# Side-chain swaps in a minibinder for Lambda recombination protein

The target was Lambda recombination protein, from a viral metagenome.

Target sequence: MASYPLLKDIDIINNKFMYDIDTIEWNIQNACLSLRVLLRNQRLTPYICAKYVVFGGRNGQYADCCEDSWISVGEVLNYQSHITMEDMIEARKIVKEEYEREEKERKKMVEEEAWV

Starting minibinder: GRSRALDRLHDAFRKMIKRMNDNGIISDDVRLAFEFELDVKFDAIYDDADDDDDDDEYLDRVRDDVIEVLYYEMKNYFDDDEIAAKVRLLRRV

Computed backbone of the complex, before any changes:
């Protein structure tokens, strides 16, 4: 069982420490972190930005507040100088493929529960 | 679901973005960012849509939501006067 530190915004702002991407992802899913604090203070990957940061993810589900649900791709490019628009386009394709696979598996599970 | 009305609206935004780029109103880089934002937003819209989503009031809300997304993208590149001009073009969709 992996053990990840539970982070708050102040841990990211005050420490100036660069967390590995697995720790960041776990905290996006499980903690109350501002996506804008992450975007401004951590080195992210195109995948993490496409999945969780732009618009707070699909339908804003990872946004801690309303302002995080409006994070644009241009803002990602501004704060993450190692990420290009082409990186984001490719990451978007990967994220969409993952979502489609997960939806197919979810529907299969629902059908198995609903049989006659 | 994906209705014919939502598909037409999606295509109309893609066409307007292309027209803005072709006319020099936005750069190639801005066009790519707008296309990215449009794709993300319409995926979410399609997730929430009903099969009979061609109600004018609903489509007006979709237009407003899309323009708002592009507005936040525009803030990375343009001042308020430039944004207002571009929003007026997008409202023709």
């Amino acid at each position: 069982m992996a053990s990840y530190p539970l982070l708050k915004d102040i841990d990211i702002i005050n420490n100036k420490f660069m967390y590995d991407i697995d720790t960041i992802e776990w905290n996006i899913q499980n903690a109350c972190l501002s996506l804008r604090v992450l975007l401004r203070n951590q080195r992210l990957t195109p995948y993490i930005c496409a999945k969780y940061v732009v618009f707070g993810g699909r339908n804003g589900q990872y946004a801690d507040c309303c302002e995080d649900s409006w994070i644009s791709v241009g803002e990602v490019l501004n704060y993450q100088s190692h990420i290009t628009m082409e990186d984001m386009i490719e990451a978007r394709k990967i994220v969409k493929e993952e979502y489609e696979r997960e939806e197919k598996e979810r529907k299969k599970m629902v059908e198995e529960e609903a049989w006659v | 679901g994906r209705s014919r009305a939502l598909d037409r609206l999606h295509d109309a935004f893609r066409k307007m973005i292309k027209r803005m780029n072709d006319n020099g109103i936005i750069s190639d880089d801005v066009r790519l960012a707008f296309e990215f934002e449009l794709d993300v937003k319409f995926d979410a819209i399609y997730d929430d849509a009903d099969d009979d989503d061609d109600d004018d009031e609903y489509l007006d809300r979709v237009r407003d939501d899309v323009i708002e997304v592009l507005y936040y993208e525009m803030k990375n590149y343009f001042d308020d006067d430039e944004i207002a001009a571009k929003v007026r073009l997008l409202r023709r969709v």

All structures and binding effects described here came from computation, not from measurement.

## Helices 2 and 3 against the target

The first variant, F36M+D43Q+Y72Q, was predicted to bind far worse than the starting design. Binder F36 had nestled among target V54, V73, M85, M88 and R92, while D43 formed salt bridges with target R92 and K96, and Y72 lay against target W70. Removing two rings and a charge left no reliable pose, so the starting design remained the parent, the design to beat.

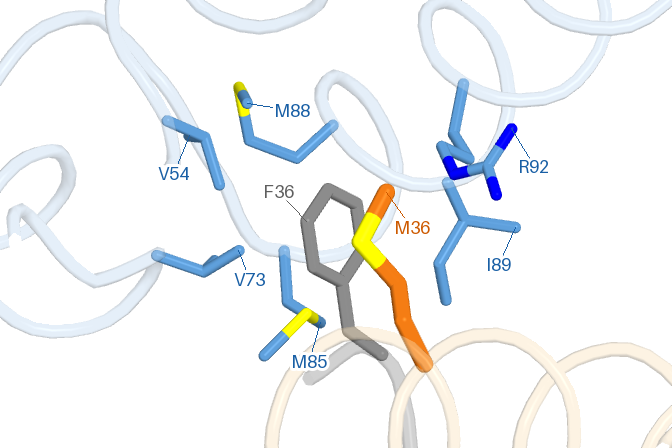
F36M among target V54, V73, M85 and M88, with the old side chain gray, the new one orange and target residues blue. The close-ups each come from a single predicted structure, whose polar contacts are dashed; some don't hold up in repeat predictions, and the text doesn't count them.

V40L+D43A+E68A also underperformed badly in silico. In the parent, V40 touched target F55 and R92, and E68 rested on target W70. This variant could not be placed with confidence either. Losing D43's salt bridges was a shared suspect, though neither variant isolated it.

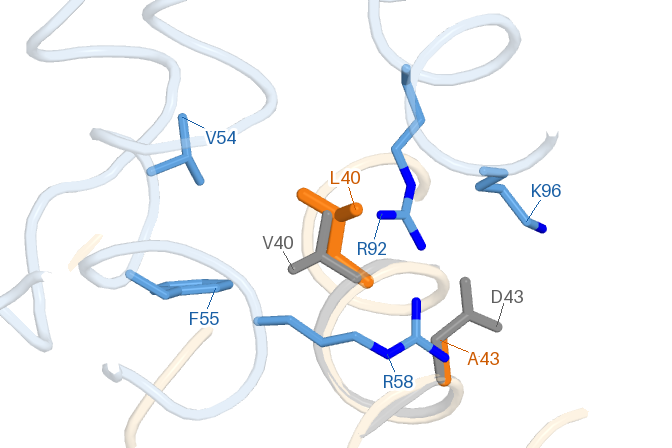
V40L and D43A overlaid on the parent's pose, near target F55, R92 and K96.

E37D+A44R+D47E was predicted to improve binding and became the parent. Where alanine had only grazed target N59, R44 lay along target R58 and N59 and hydrogen-bonded to R58's backbone. Binder D37 kept a hydrogen bond to target V73's backbone, and E47 kept a salt bridge with target R58. Arginine's reach into the loop may have outweighed the losses, which included binder D39's salt bridges.

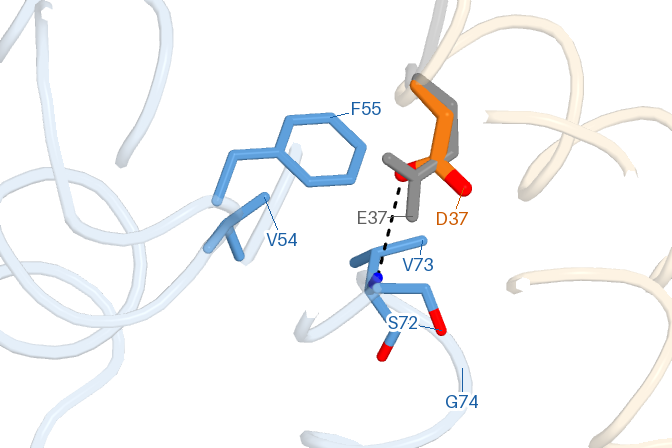
E37D beside target F55, S72 and V73.

## Helix 3 and target W70

With E68Y+Y72R+N76K, predicted binding was sharply reduced. Binder Y68 and R72 still met target W70, but R72 brought its positive charge close to target R36. K76 traded a hydrogen bond with target S72 for a salt bridge with target E75, which apparently could not offset the repulsion or other changes.

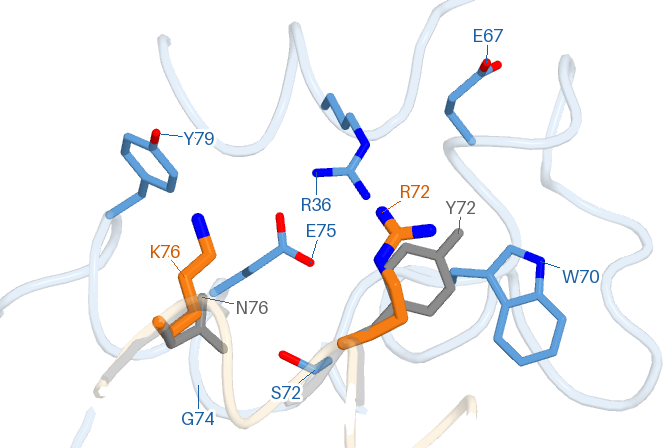
N76K and Y72R near target R36, W70, S72 and E75.

V66I+E68R+V69A outperformed the parent in silico, and all three swaps were carried forward. Binder I66 made no lasting target contact, R68 still touched target W70, and A69 still touched target F55 and W70. Binder K41 newly reached F55. The smaller alanine may have let the helices settle closer, but the contacts offered no clear explanation.

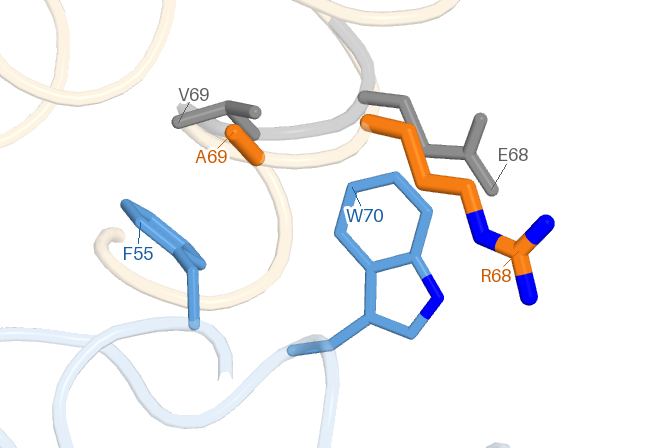
V69A and E68R against target F55 and W70.

## The hydrophobic patch and its basic rim

F36Y+D39Y+N76Y was computed to be unfavorable. Binder Y36 kept the phenylalanine's neighbors, though it brought a hydroxyl into largely nonpolar surroundings. Y39 gave up salt bridges with target R92 and K96, which D39 again made in this parent. Y76 hydrogen-bonded to target E75 instead of S72. Any of these could have contributed.

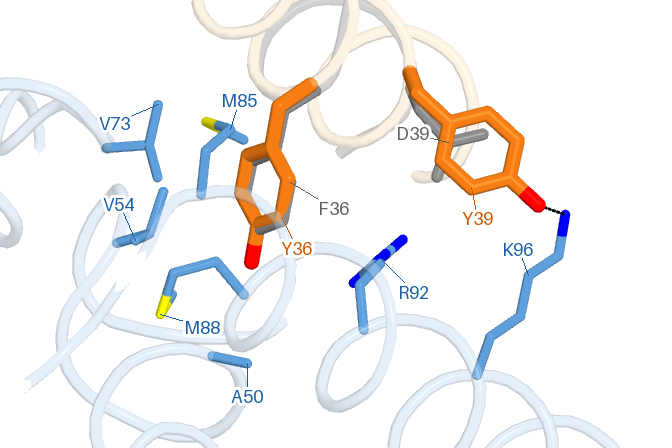
F36Y and D39Y near target V54, M88, R92 and K96.

F36W+V40A+R68P was predicted to impair binding severely. The bulkier W36 reached target A50 but left M85, and the smaller A40 lost target R92. Binder P68 still touched target W70, but proline lacks a backbone amide hydrogen and may have distorted helix 3.

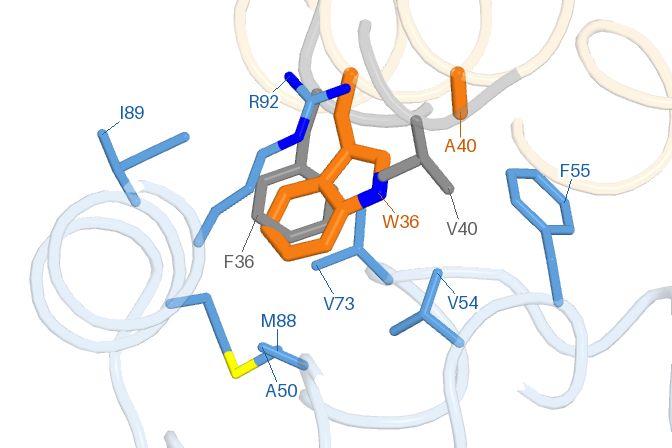
F36W and V40A among target A50, F55, M88 and R92.

V40Y+D43Y+R44H underperformed in silico. Binder Y40 gained hydrogen bonds to the backbone of target A50 and V54, but Y43 lost its predecessor's salt bridges. H44 made none of the hydrogen bonds that R44 by now donated to the backbone of target V54, F55, G57 and R58. The new rings seemingly could not replace those charged side chains.

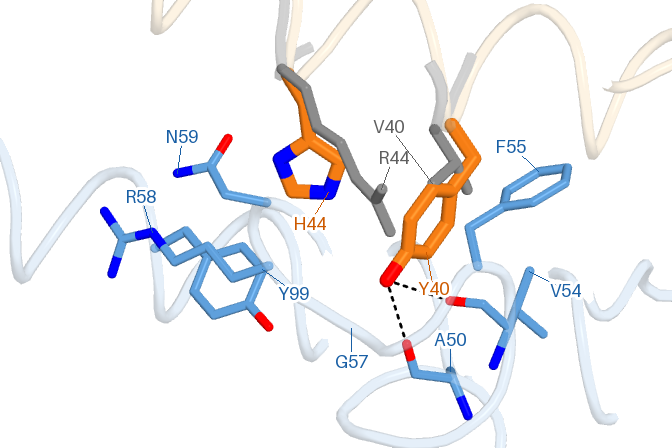
R44H and V40Y beside target V54, F55, R58 and Y99.

## Around target F55 and S72

Predicted binding fell steeply with V40R+A69W+Y72R. No dependable pose emerged, leaving only the parent's geometry as a guide. There, binder R40 would sit near the like-charged target R92, and tryptophan might crowd target F55 and W70, where alanine had fitted.

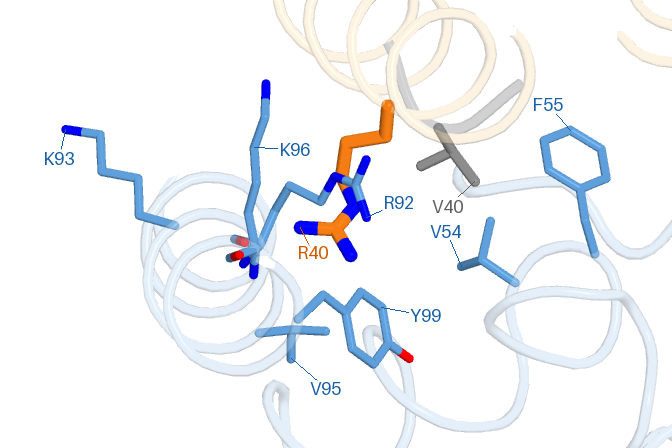
V40R overlaid on the parent's pose, near target F55, R92 and K96.

E47V+D65N+E73R was computed to be strongly unfavorable, and its placement was uncertain. In the parent, E73 hydrogen-bonded to target S72 and the backbone of target V73 and G74. Backbone amides suit an acceptor such as glutamate, a role arginine's side chain cannot fill. Valine also removed the charge paired with target R58, whereas binder D65 had only brushed target W70.

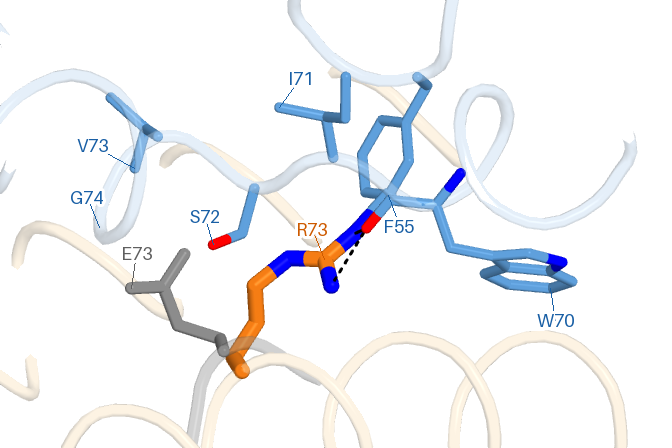
E73R beside target S72, V73 and G74.

F36E+K41F+E47T was predicted to bind much worse. Binder E36 formed a salt bridge with target R92 but lost V54 and M88, and burying a charge there was probably costly. F41 scarcely reached target F55, and T47 could not pair with target R58.

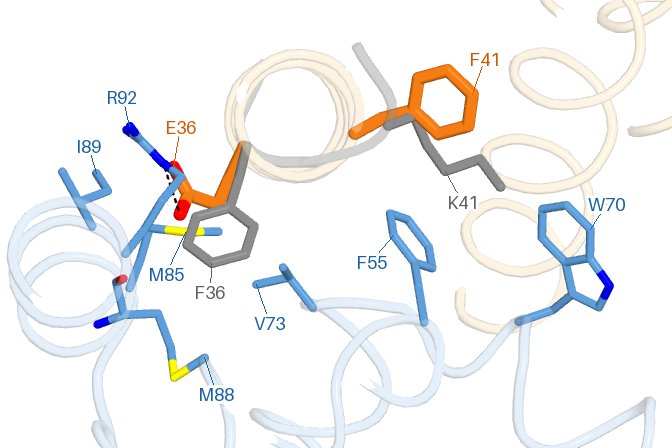
F36E and K41F near target F55, V73, M85 and R92.

K41Y+A69M+Y72V fell far short of the parent in silico. Binder M69 kept alanine's partners, but Y41 had little contact with target F55, and V72 little with target W70. Thinner coverage of these aromatic residues plausibly hurt, as might binder R44's lost hydrogen bond to target R58.

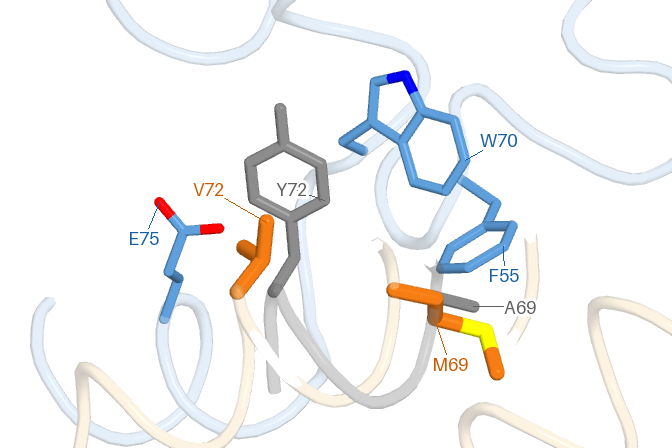
A69M and Y72V near target F55, W70 and E75.

## The target's loops and neighboring helices

For A33G+R44K+Y77L, predicted binding was greatly reduced. Binder K44 kept the positive charge but bonded to target N59 instead of the loop's backbone, suggesting that arginine's spread of hydrogen-bond donors mattered. Binder A33 and Y77 had been marginal contacts, although glycine could have loosened helix 2. Binder N76 also lost its hold on target S72 and G74.

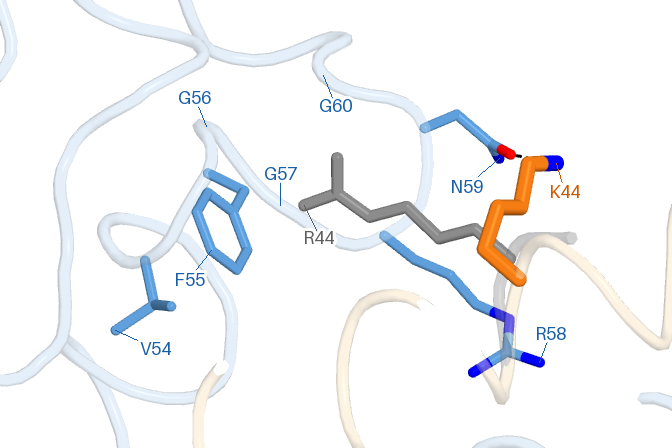
R44K along the target loop from V54 to G60.

F36T+E73S+N76Y was predicted to impair binding heavily. Of the phenylalanine's partners, the small T36 retained only target V73 and M85. Binder S73 appeared too short to make glutamate's hydrogen bonds. Y76's added contacts with target E75 and N78 evidently did not compensate.

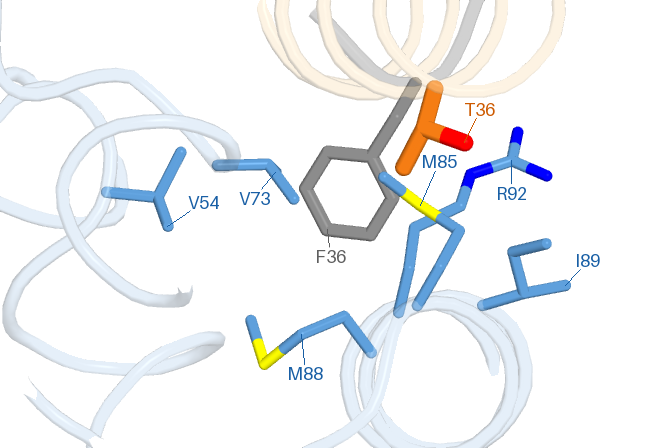
F36T among target V54, V73, M85 and M88.

R44Q+R68L+E73R underperformed by a wide margin in silico and yielded no trustworthy pose. It replaced binder R44 and E73, which had each gripped the backbone of a target loop. That seemed a likelier cause than leucine facing target W70, though the swaps were not separated.

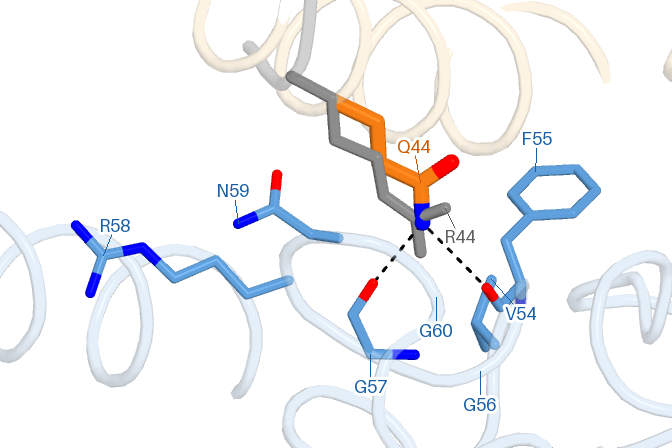
R44Q beside target V54, F55, G57 and R58.

A33K+D39Y+A69L was predicted to bind worse. Binder K33 gained contact with target V73 and M85, and L69 kept target F55 and W70. However, Y39 exchanged its salt bridges for packing against target R92 and a hydrogen bond to K96. Binder F36 lost target V54 and binder K41 lost target F55, perhaps because the added bulk shifted the fit.

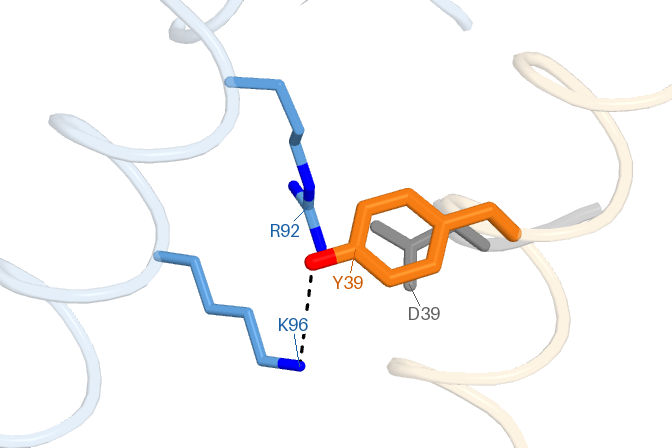
D39Y beside target R92 and K96.

D37W+D39E+V40E was computed to be highly unfavorable. Binder W37 spread over target F55, W70, I71 and S72 but lost the hydrogen bond to target V73's backbone. E39 lost aspartate's salt bridges despite keeping its charge, while E40 paired with target R92 and left F55. The new contacts were apparently poor substitutes for the old.

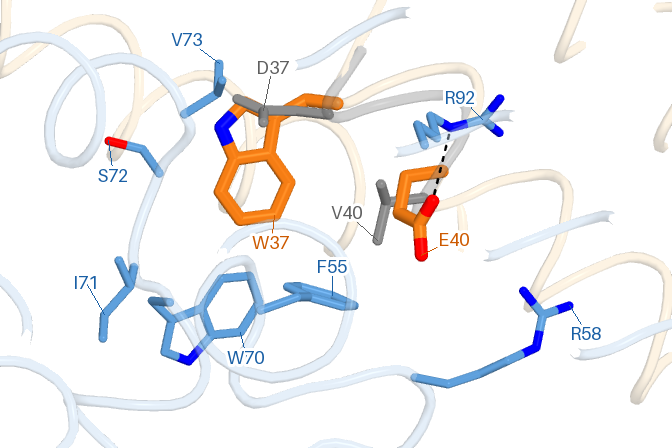
D37W and V40E near target F55, W70, V73 and R92.

## What this target wants from a binder

The best design combined E37D+A44R+D47E with V66I+E68R+V69A. It was predicted to bind far better than the start, with a confidently modelled interface.

Final sequence: GRSRALDRLHDAFRKMIKRMNDNGIISDDVRLAFEFDLDVKFDRIYEDADDDDDDDEYLDRVRDDIIRALYYEMKNYFDDDEIAAKVRLLRRV

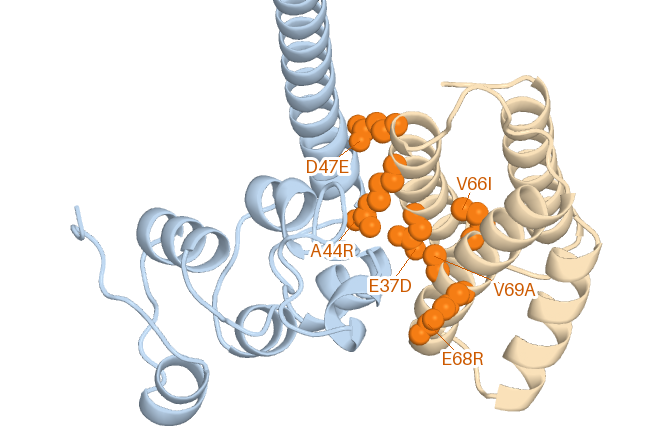
The final complex, with the target pale blue, the binder pale orange and side chains that differ from the start as orange spheres.

Because the swaps came in groups, the preference at each position is an inference. On binder helix 2, the predictions favored phenylalanine at 36 for the hydrophobic patch, and a compact valine at 40 against target F55, with K41 alongside. They favored aspartates at 39 and 43 facing target R92 and K96, an acid at 47 for target R58, and arginine at 44 to donate hydrogen bonds to the loop backbone.

The target's S72 to G74 stretch was best served by binder D37, E73 and N76, all able to accept hydrogen bonds. Around target W70, the favored arrangement on helix 3 was a small A69 flanked by R68 and Y72.

The predictions argued against replacing binder F36 or R44, reversing E73's charge, removing the acids facing the basic rim, or putting proline or glycine in these helices. They also disfavored variants with added bulk at binder positions 40 or 69, even when new contacts appeared.